How can a binder grip a surface where acidic and basic side chains sit among hydroxyl groups and hydrophobic patches? That is the problem posed by this site, formed by helices and loops of a tetratricopeptide repeat protein from Pseudomonadota. The binder is a nanobody, with three variable loops, CDR1 to CDR3, on a supporting framework. All structures and outcomes here are computed, and none comes from a lab measurement.

Target sequence: MNQNRRHVTHTLLALSLALACSLSLAAPEAQLQAAQAQFQAAAKGDSDAIEKSVETYTALLKAEPGNPVLMAYLGAATTLRATTTMLPWKKMSHVEDGLAWLDKALVLLQPQHDVPAPGQVAASLETRFTAINTFLALPSMFNRGPRGAKLFGELLASPQFAQAPLPFQGAVWMRAAKWAEQDKRPEDARKFYQMVTERKAPQAAQAGAQLKALQS

Starting nanobody: ELQLVESGGGLVQAGGSLTVSCAASGFTSIILAEGWSRQAPGKERELVAGIADNGKIEYADTVKGRFTISRDNAKNTLYLQMNSLKPEDTAMYYCARRVMNEGNLFGTDYWGQGTQVTVSG

Co-folded model of the target and the binder:
């Protein structure tokens, strides 16, 4: 039985994360906003958007070689290439290349990445959340589910997350709720959706719909 | 119901040509990629050719320059034109379609029943 047909809102969750990050942009961050919108299309399975996202984040990373947020998005976009090839060795290569970027991004995190610019999401949070989203979407053969779950728990419990902008918190809670549903933990899913509605995050209407769907 | 039905297989002499086709029906999800694979007796199934939703095409090295994948969207049909056939091309040929799956980054692959291609030497 496909439970997800009754609760299909995953695309909105990815979109909400990108929008939350873009609301405080200056002129150079307009490029980042455009890149994040392109990544949202890529996450919906658009092969042209996947390729353009890899190109865009590669170019941005050349301009800022040590930026873990750019590495994480490049890693996630590179992993999405696996959806567009039927060749098994290319699927594996794309995932391995994408995971290498994500692992590097996580290793590069330092205490300064926990300190956000005013009104923005800390680089460490965005890096970790991007990695979590990718790890939890991979087949079990890549053995990233347990690491994704551990990172998610750590992110949710972190002081940086507690101080993050509400739109980002909402995106994280929506993803945590979906993860709990997929893991057959509906009580946890309800608690995360309730957090979104009670805190009045921008995703509150979506969360309310999901709470209603869980009771049927 | 989701169906992929291959046709057009048969016996052909080495050096000859053959086109196999795959008619699809019942699919409503976003299509990420399509392709052809083959399985010879006693061997693992191997991908022969693939085409992504944006039209990007890939071939296995063993068939490059001899095989051409194409798609007719109006007929919802995938084709594999096979030229310069060799006895080692003898296999059951299967079409595949990958559709989006929210819980799996790779999507879900559906396979047809296959059509036999036999190349006599």
């Amino acid at each position: 039985m496909n439970q997800n047909r009754r609760h299909v809102t995953h695309t909105l969750l990815a979109l909400s994360l990108a929008l939350a990050c873009s609301l405080s942009l200056a002129a150079p961050e307009a490029q980042l906003q455009a890149a994040q919108a392109q990544f949202q299309a890529a996450a919906k399975g658009d092969s042209d958007a996947i390729e353009k996202s890899v190109e865009t984040y590669t170019a941005l990373l050349k301009a800022e070689p040590g930026n873990p947020v750019l590495m994480a998005y490049l890693g996630a976009a590179t992993t999405l290439r696996a959806t567009t090839t039927m060749l098994p060795w290319k699927k594996m290569s794309h995932v391995e290349d994408g995971l290498a970027w994500l692992d590097k991004a996580l290793v590069l995190l330092q205490p300064q990445h926990d300190v956000p610019a005013p009104g923005q999401v800390a680089a460490s949070l965005e890096t970790r959340f991007t990695a979590i989203n990718t790890f939890l979407a991979l087949p079990s053969m890549f053995n990233r589910g347990p690491r994704g779950a551990k990172l998610f728990g750590e992110l949710l419990a972190s002081p940086q997350f507690a101080q993050a902008p509400l739109p980002f918190q909402g995106a994280v809670w929506m993803r945590a709720a979906k993860w709990a549903e997929q893991d057959k933990r509906p009580e946890d899913a309800r608690k995360f959706y309730q957090m979104v509605t009670e805190r009045k995050a921008p995703q509150a209407a979506q969360a309310g719909a999901q709470l209603k769907a869980l009771q049927s | 119901e989701l169906q992929l039905v291959e046709s057009g297989g048969g016996l052909v002499q080495a050096g000859g040509s053959l086109t196999v086709s795959c008619a699809a029906s019942g699919f409503t999800s976003i299509i990420l990629a399509e392709g052809w694979s083959r399985q010879a007796p006693g061997k693992e199934r191997e991908l022969v050719a693939g085409i992504a939703d944006n039209g990007k095409i890939e071939y296995a090295d063993t068939v490059k320059g001899r095989f051409t994948i194409s798609r007719d969207n109006a007929k919802n049909t995938l084709y594999l034109q096979m030229n310069s056939l060799k006895p080692e091309d003898t296999a059951m040929y299967y079409c595949a379609r990958r559709v989006m799956n929210e819980g799996n980054l790779f999507g879900t692959d559906y396979w047809g029943q296959g059509t036999q291609v036999t190349v006599s030497g």

Numbering runs sequentially along each chain, without an antibody scheme. Each edit is made in the best design so far and compared with it.

Problem 1. In CDR2, the binder's N54 lies against the start of a target helix. What does N54L do?

Solution. It ranks far worse and is dropped. N54 touches target S47 and hydrogen-bonds to D48. Leucine is similar in size but has no polar group, so the lost bond is a likely cause, although the edited complex is too uncertain to inspect.

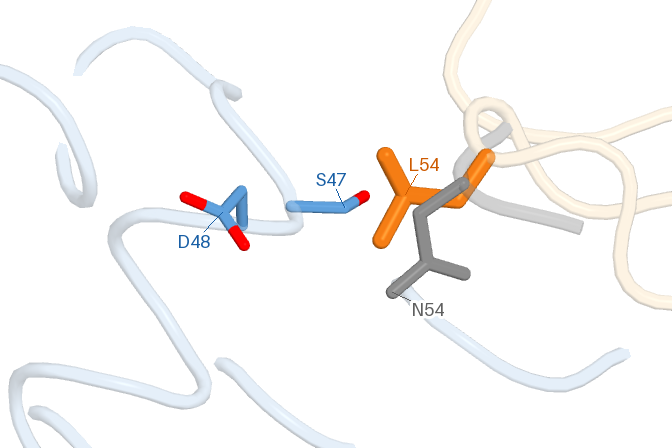
N54L beside target S47 and D48, with the old side chain gray, the new one orange and target residues blue. Each close-up shows one of several predicted models, with close polar atoms joined by dashes; the text follows the consensus of the predictions, so the two can differ.

Problem 2. How does D53N, at the neighboring CDR2 position, fare?

Solution. It comes out far ahead in the prediction and becomes the best design so far. D53 hydrogen-bonds to target S47 but holds a negative charge near target D46. The neutral N53 keeps that bond and adds others to the backbone of G45 and S47. The amide probably helps both by removing repulsion and by supplying a hydrogen-bond donor.

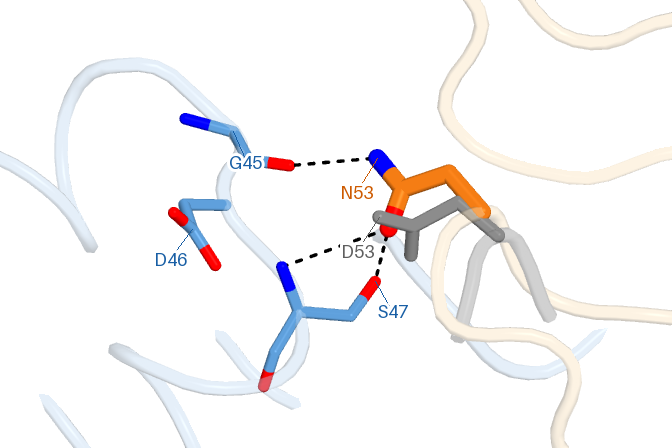
D53N with target G45, D46 and S47.

Problem 3. What follows from shortening a CDR3 side chain with M100S?

Solution. The edit is predicted to weaken binding, so M100 stays. Methionine rests against target K44, whereas serine finds no lasting contact, and binder N54 also stops packing against target D48. Serine is probably too short to reach the lysine.

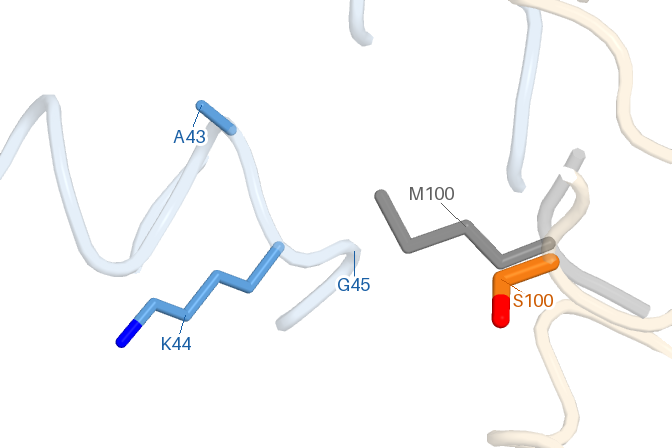
M100S near target A43, K44 and G45.

Problem 4. What happens when N53R puts a positive charge in CDR2?

Solution. The design ranks about the same, and N53 is retained. Arginine touches target G45 and bonds to its backbone but gives up the bonds to S47. In CDR3, F106 shifts its contacts and L105 loses a backbone bond to target A137. No salt bridge to target D46 appears.

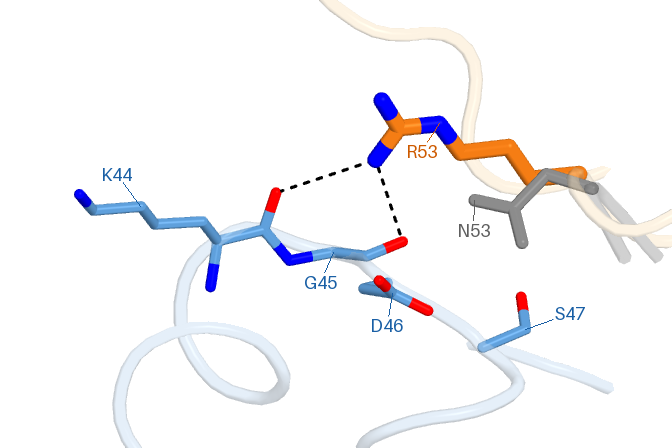
N53R with target K44 through S47.

Problem 5. How does an aromatic ring in CDR2, introduced by N54Y, compare with the amide?

Solution. It is far inferior by the score and is discarded. N54 fits against target S47 and D48 and bonds to the latter, while the tyrosine variant cannot be placed reliably. Together with the leucine result, this suggests a need for a side chain that is both compact and polar.

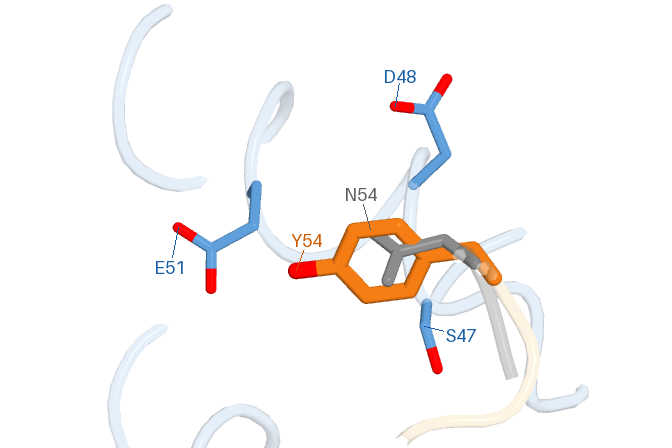
N54Y near target S47, D48 and E51.

Problem 6. R98 in CDR3 sits close to the target's like-charged K91. What does R98Y do?

Solution. It is predicted to be severely damaging, and R98 stays. Arginine hydrogen-bonds to the backbone of target A82, T83 and T85, where a helix ends. With tyrosine, no dependable complex emerges. One hydroxyl presumably cannot replace arginine's several donors, whose value seems to outweigh any repulsion.

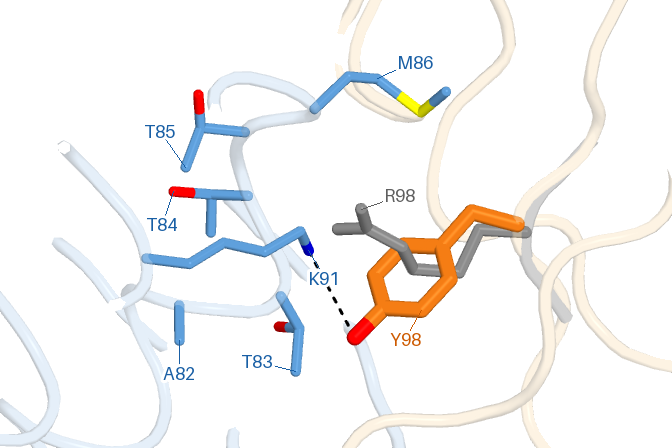
R98Y with target A82 through M86 and K91.

Problem 7. What is the effect of I30Y in CDR1?

Solution. It ranks better and is carried forward. Isoleucine only grazes target K44, while tyrosine lies against G45 and D46, probably gaining from its longer reach across that loop. A hydrogen bond to target S47 also passes from binder N53 to N54.

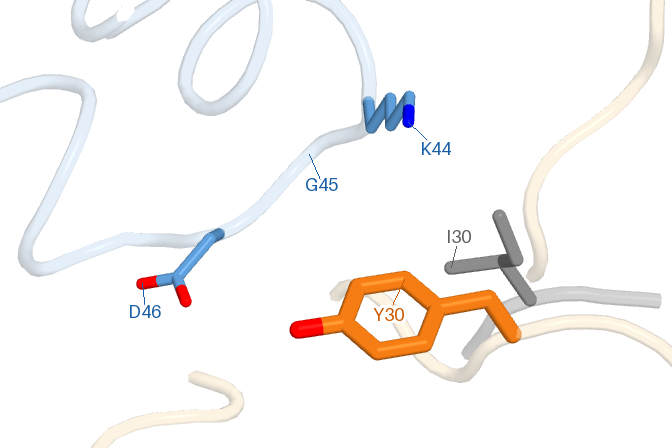
I30Y beside target K44, G45 and D46.

Problem 8. F106Y adds a hydroxyl to a CDR3 ring. Does the ranking move?

Solution. It hardly moves, so F106 remains. Both rings contact target T79, T83, L138 and P139. Tyrosine trades A82 and V95 for L80 and A137 and hydrogen-bonds to T79. That bond may only repay the cost of taking the hydroxyl out of water.

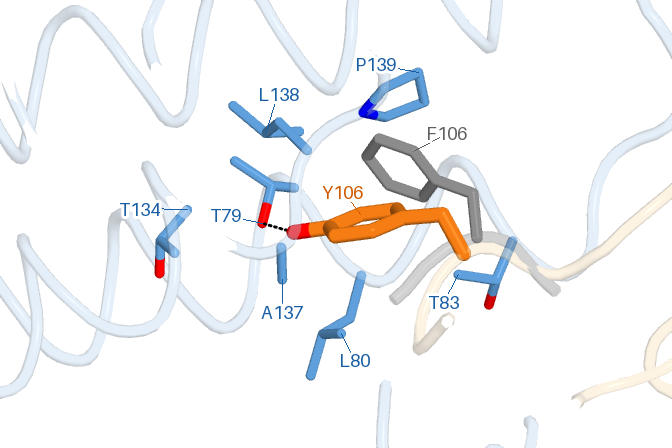
F106Y among target T79, L80, T83, A137, L138 and P139.

Problem 9. How does N53K, which places lysine in CDR2, turn out?

Solution. It falls far behind in the prediction and is not kept. N53 bonds to the backbone of target G45 and S47, whereas the lysine variant has no trustworthy placement. Charge alone is an unlikely cause, since arginine is tolerated in an earlier design. Lysine may lack the flat arrangement of donors that asparagine and arginine share.

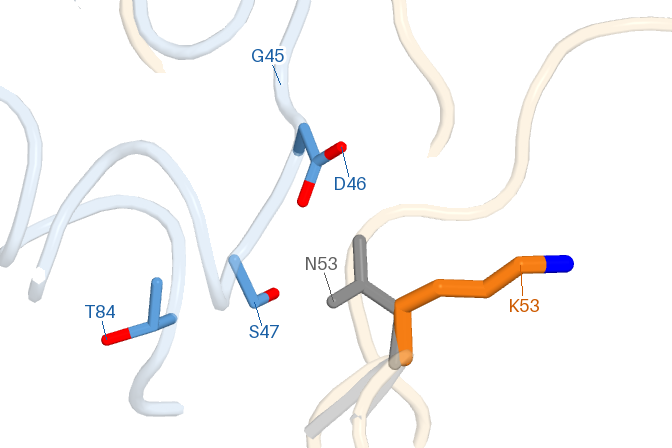
N53K near target G45, D46, S47 and T84.

Problem 10. What does a branched side chain, introduced by M100I, do in CDR3?

Solution. It is predicted to be tolerated, with no clear gain, and M100 stays. Isoleucine leans on target K44 as methionine does. Either seems to offer enough nonpolar surface for the lysine's hydrocarbon stem.

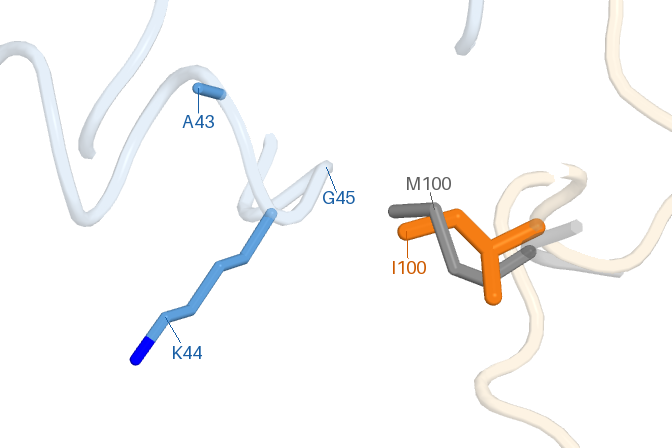
M100I with target A43, K44 and G45.

Problem 11. At the base of CDR3, what comes of A96V?

Solution. The two designs are about level by the score, and A96 is kept. Alanine scarcely reaches target M86, and valine makes fuller contact with it. The contacts do not explain why this brings no benefit.

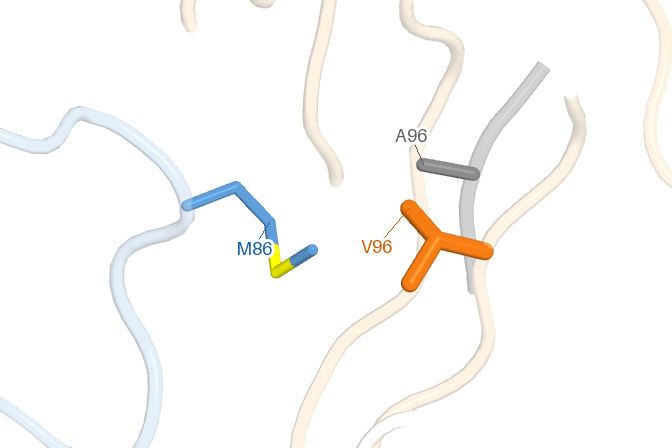
A96V beside target M86.

Problem 12. L105I moves the branch point of a CDR3 side chain. With what result?

Solution. The edit is predicted to strengthen binding and joins the best design so far. Leucine touches target L80 and A137, while isoleucine touches only A137. However, the backbone of binder G103 gains a hydrogen bond to target Q182, so the benefit may come from how the loop settles.

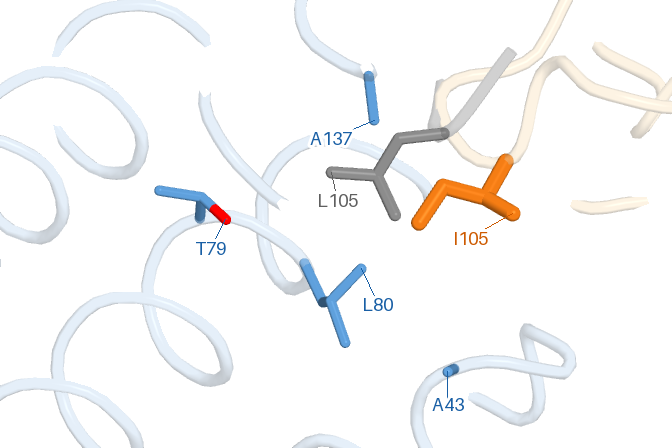
L105I with target A43, T79, L80 and A137.

Problem 13. What if G103D adds an acid to CDR3?

Solution. The ranking is essentially unchanged, and G103 remains. Aspartate preserves the backbone bond to target Q182 and forms a salt bridge with K178. The cost of shedding water, or of losing glycine's backbone freedom, may cancel that attraction.

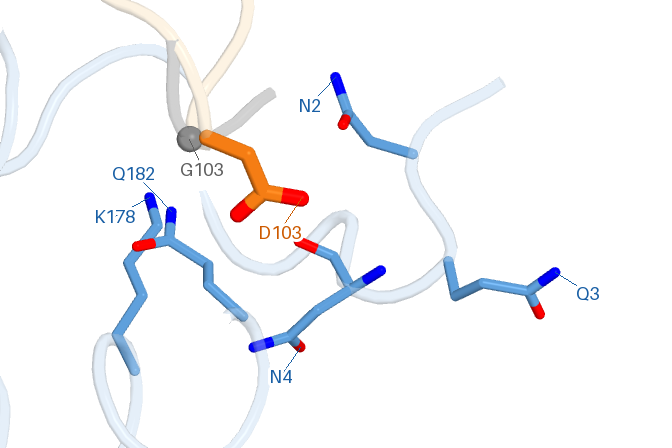
G103D near target K178 and Q182.

Problem 14. How does M100Y, an aromatic replacement in CDR3, perform?

Solution. It comes out behind in the prediction and is set aside. Tyrosine still meets target K44, but contacts shift elsewhere. Binder I105 gains packing with target T79 and L80 and a backbone bond to A137, while binder L32 and R98 stop packing against T83 and G103 loses its bond to Q182. The ring's bulk may unsettle the wider fit.

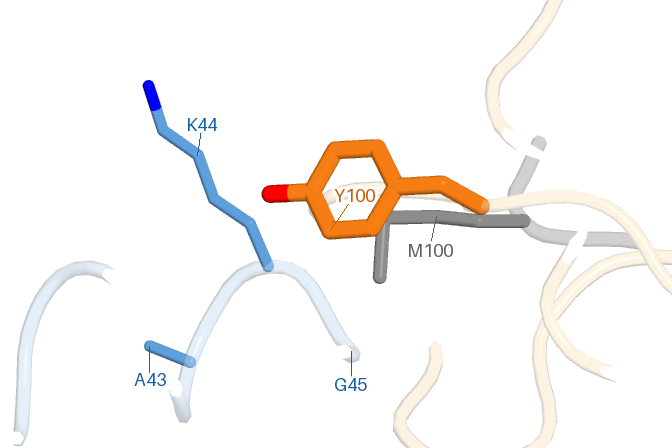
M100Y beside target A43, K44 and G45.

Problem 15. In CDR1, what does exchanging a ring for a charge with Y30R do?

Solution. It is predicted to be neutral, so Y30 stays. Both residues cover target G45. Arginine adds a bond to the backbone of target K44, and binder N53 regains one to S47. Reaching this loop may matter more than being aromatic.

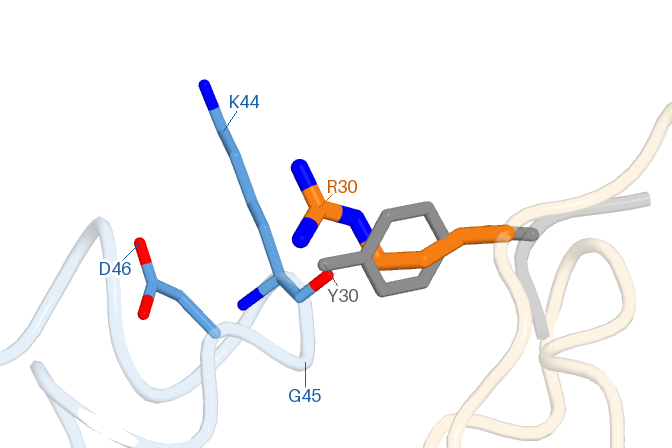
Y30R with target K44, G45 and D46.

Problem 16. What happens when A33I enlarges a small CDR1 residue?

Solution. It ranks about equally, and A33 is retained. Isoleucine keeps alanine's contacts with target T84 and M86 and adds T85. Binder E58 gains contacts with T85 and the M86 backbone, but binder A52 loses T84, so the changes may offset each other.

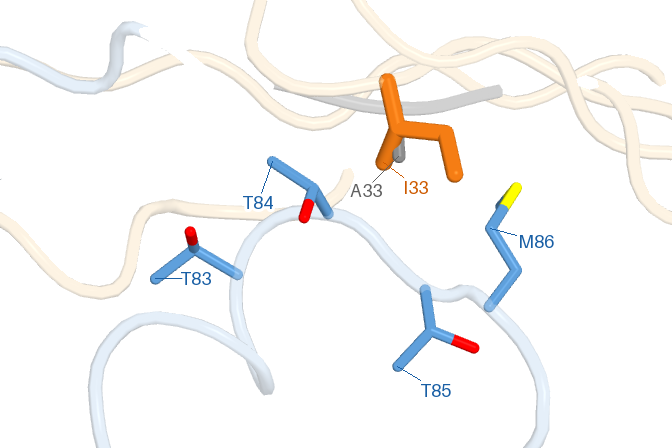
A33I against target T83 through M86.

Problem 17. How does A33V fare at the same position?

Solution. It makes little difference to the prediction and is not adopted. Valine also adds target T85 to the contacts with T84 and M86. There appears to be room here, but little reward for filling it.

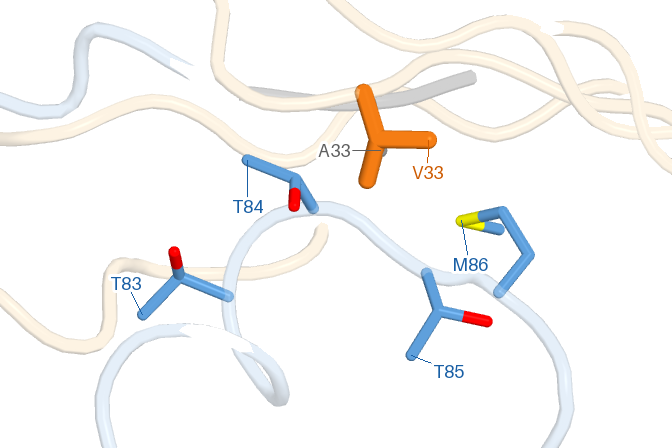
A33V against target T83 through M86.

The best design overall carries I30Y+D53N+L105I. It ranks far better than the start, and its interface is predicted with confidence.

Final nanobody: ELQLVESGGGLVQAGGSLTVSCAASGFTSYILAEGWSRQAPGKERELVAGIANNGKIEYADTVKGRFTISRDNAKNTLYLQMNSLKPEDTAMYYCARRVMNEGNIFGTDYWGQGTQVTVSG

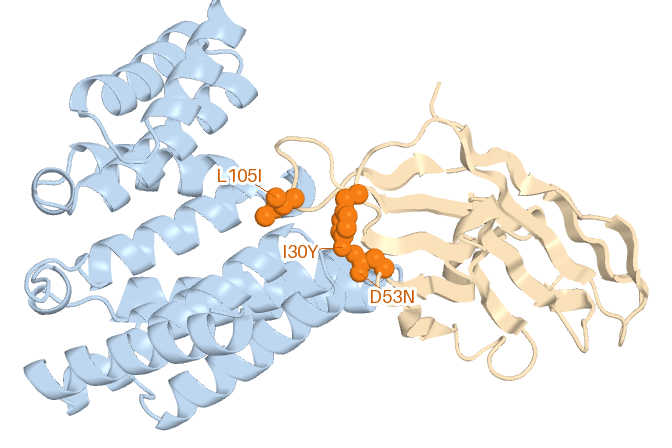
The final complex, with the target pale blue, the binder pale orange and the side chains that differ from the start as orange spheres.

The predictions favor compact, neutral amides at binder positions 53 and 54, hydrogen-bonding along the target's acidic G45 to D48 stretch, with a long side chain such as tyrosine or arginine at 30. In CDR3, they favor arginine at 98 for the target backbone at A82, T83 and T85, methionine or isoleucine at 100 against K44, isoleucine at 105 against A137, and phenylalanine or tyrosine at 106 beside L138 and P139. Binder L47 covers target M86 to P88 and binder E58 pairs with target K90, though no trial tests either.

The choices to avoid, as modelled, are aspartate or lysine at 53, leucine or tyrosine at 54, tyrosine at 98, and serine or tyrosine at 100. Extra bulk at 33 or 96 and a salt bridge from 103 are tolerated, but these added contacts bring no predicted advantage.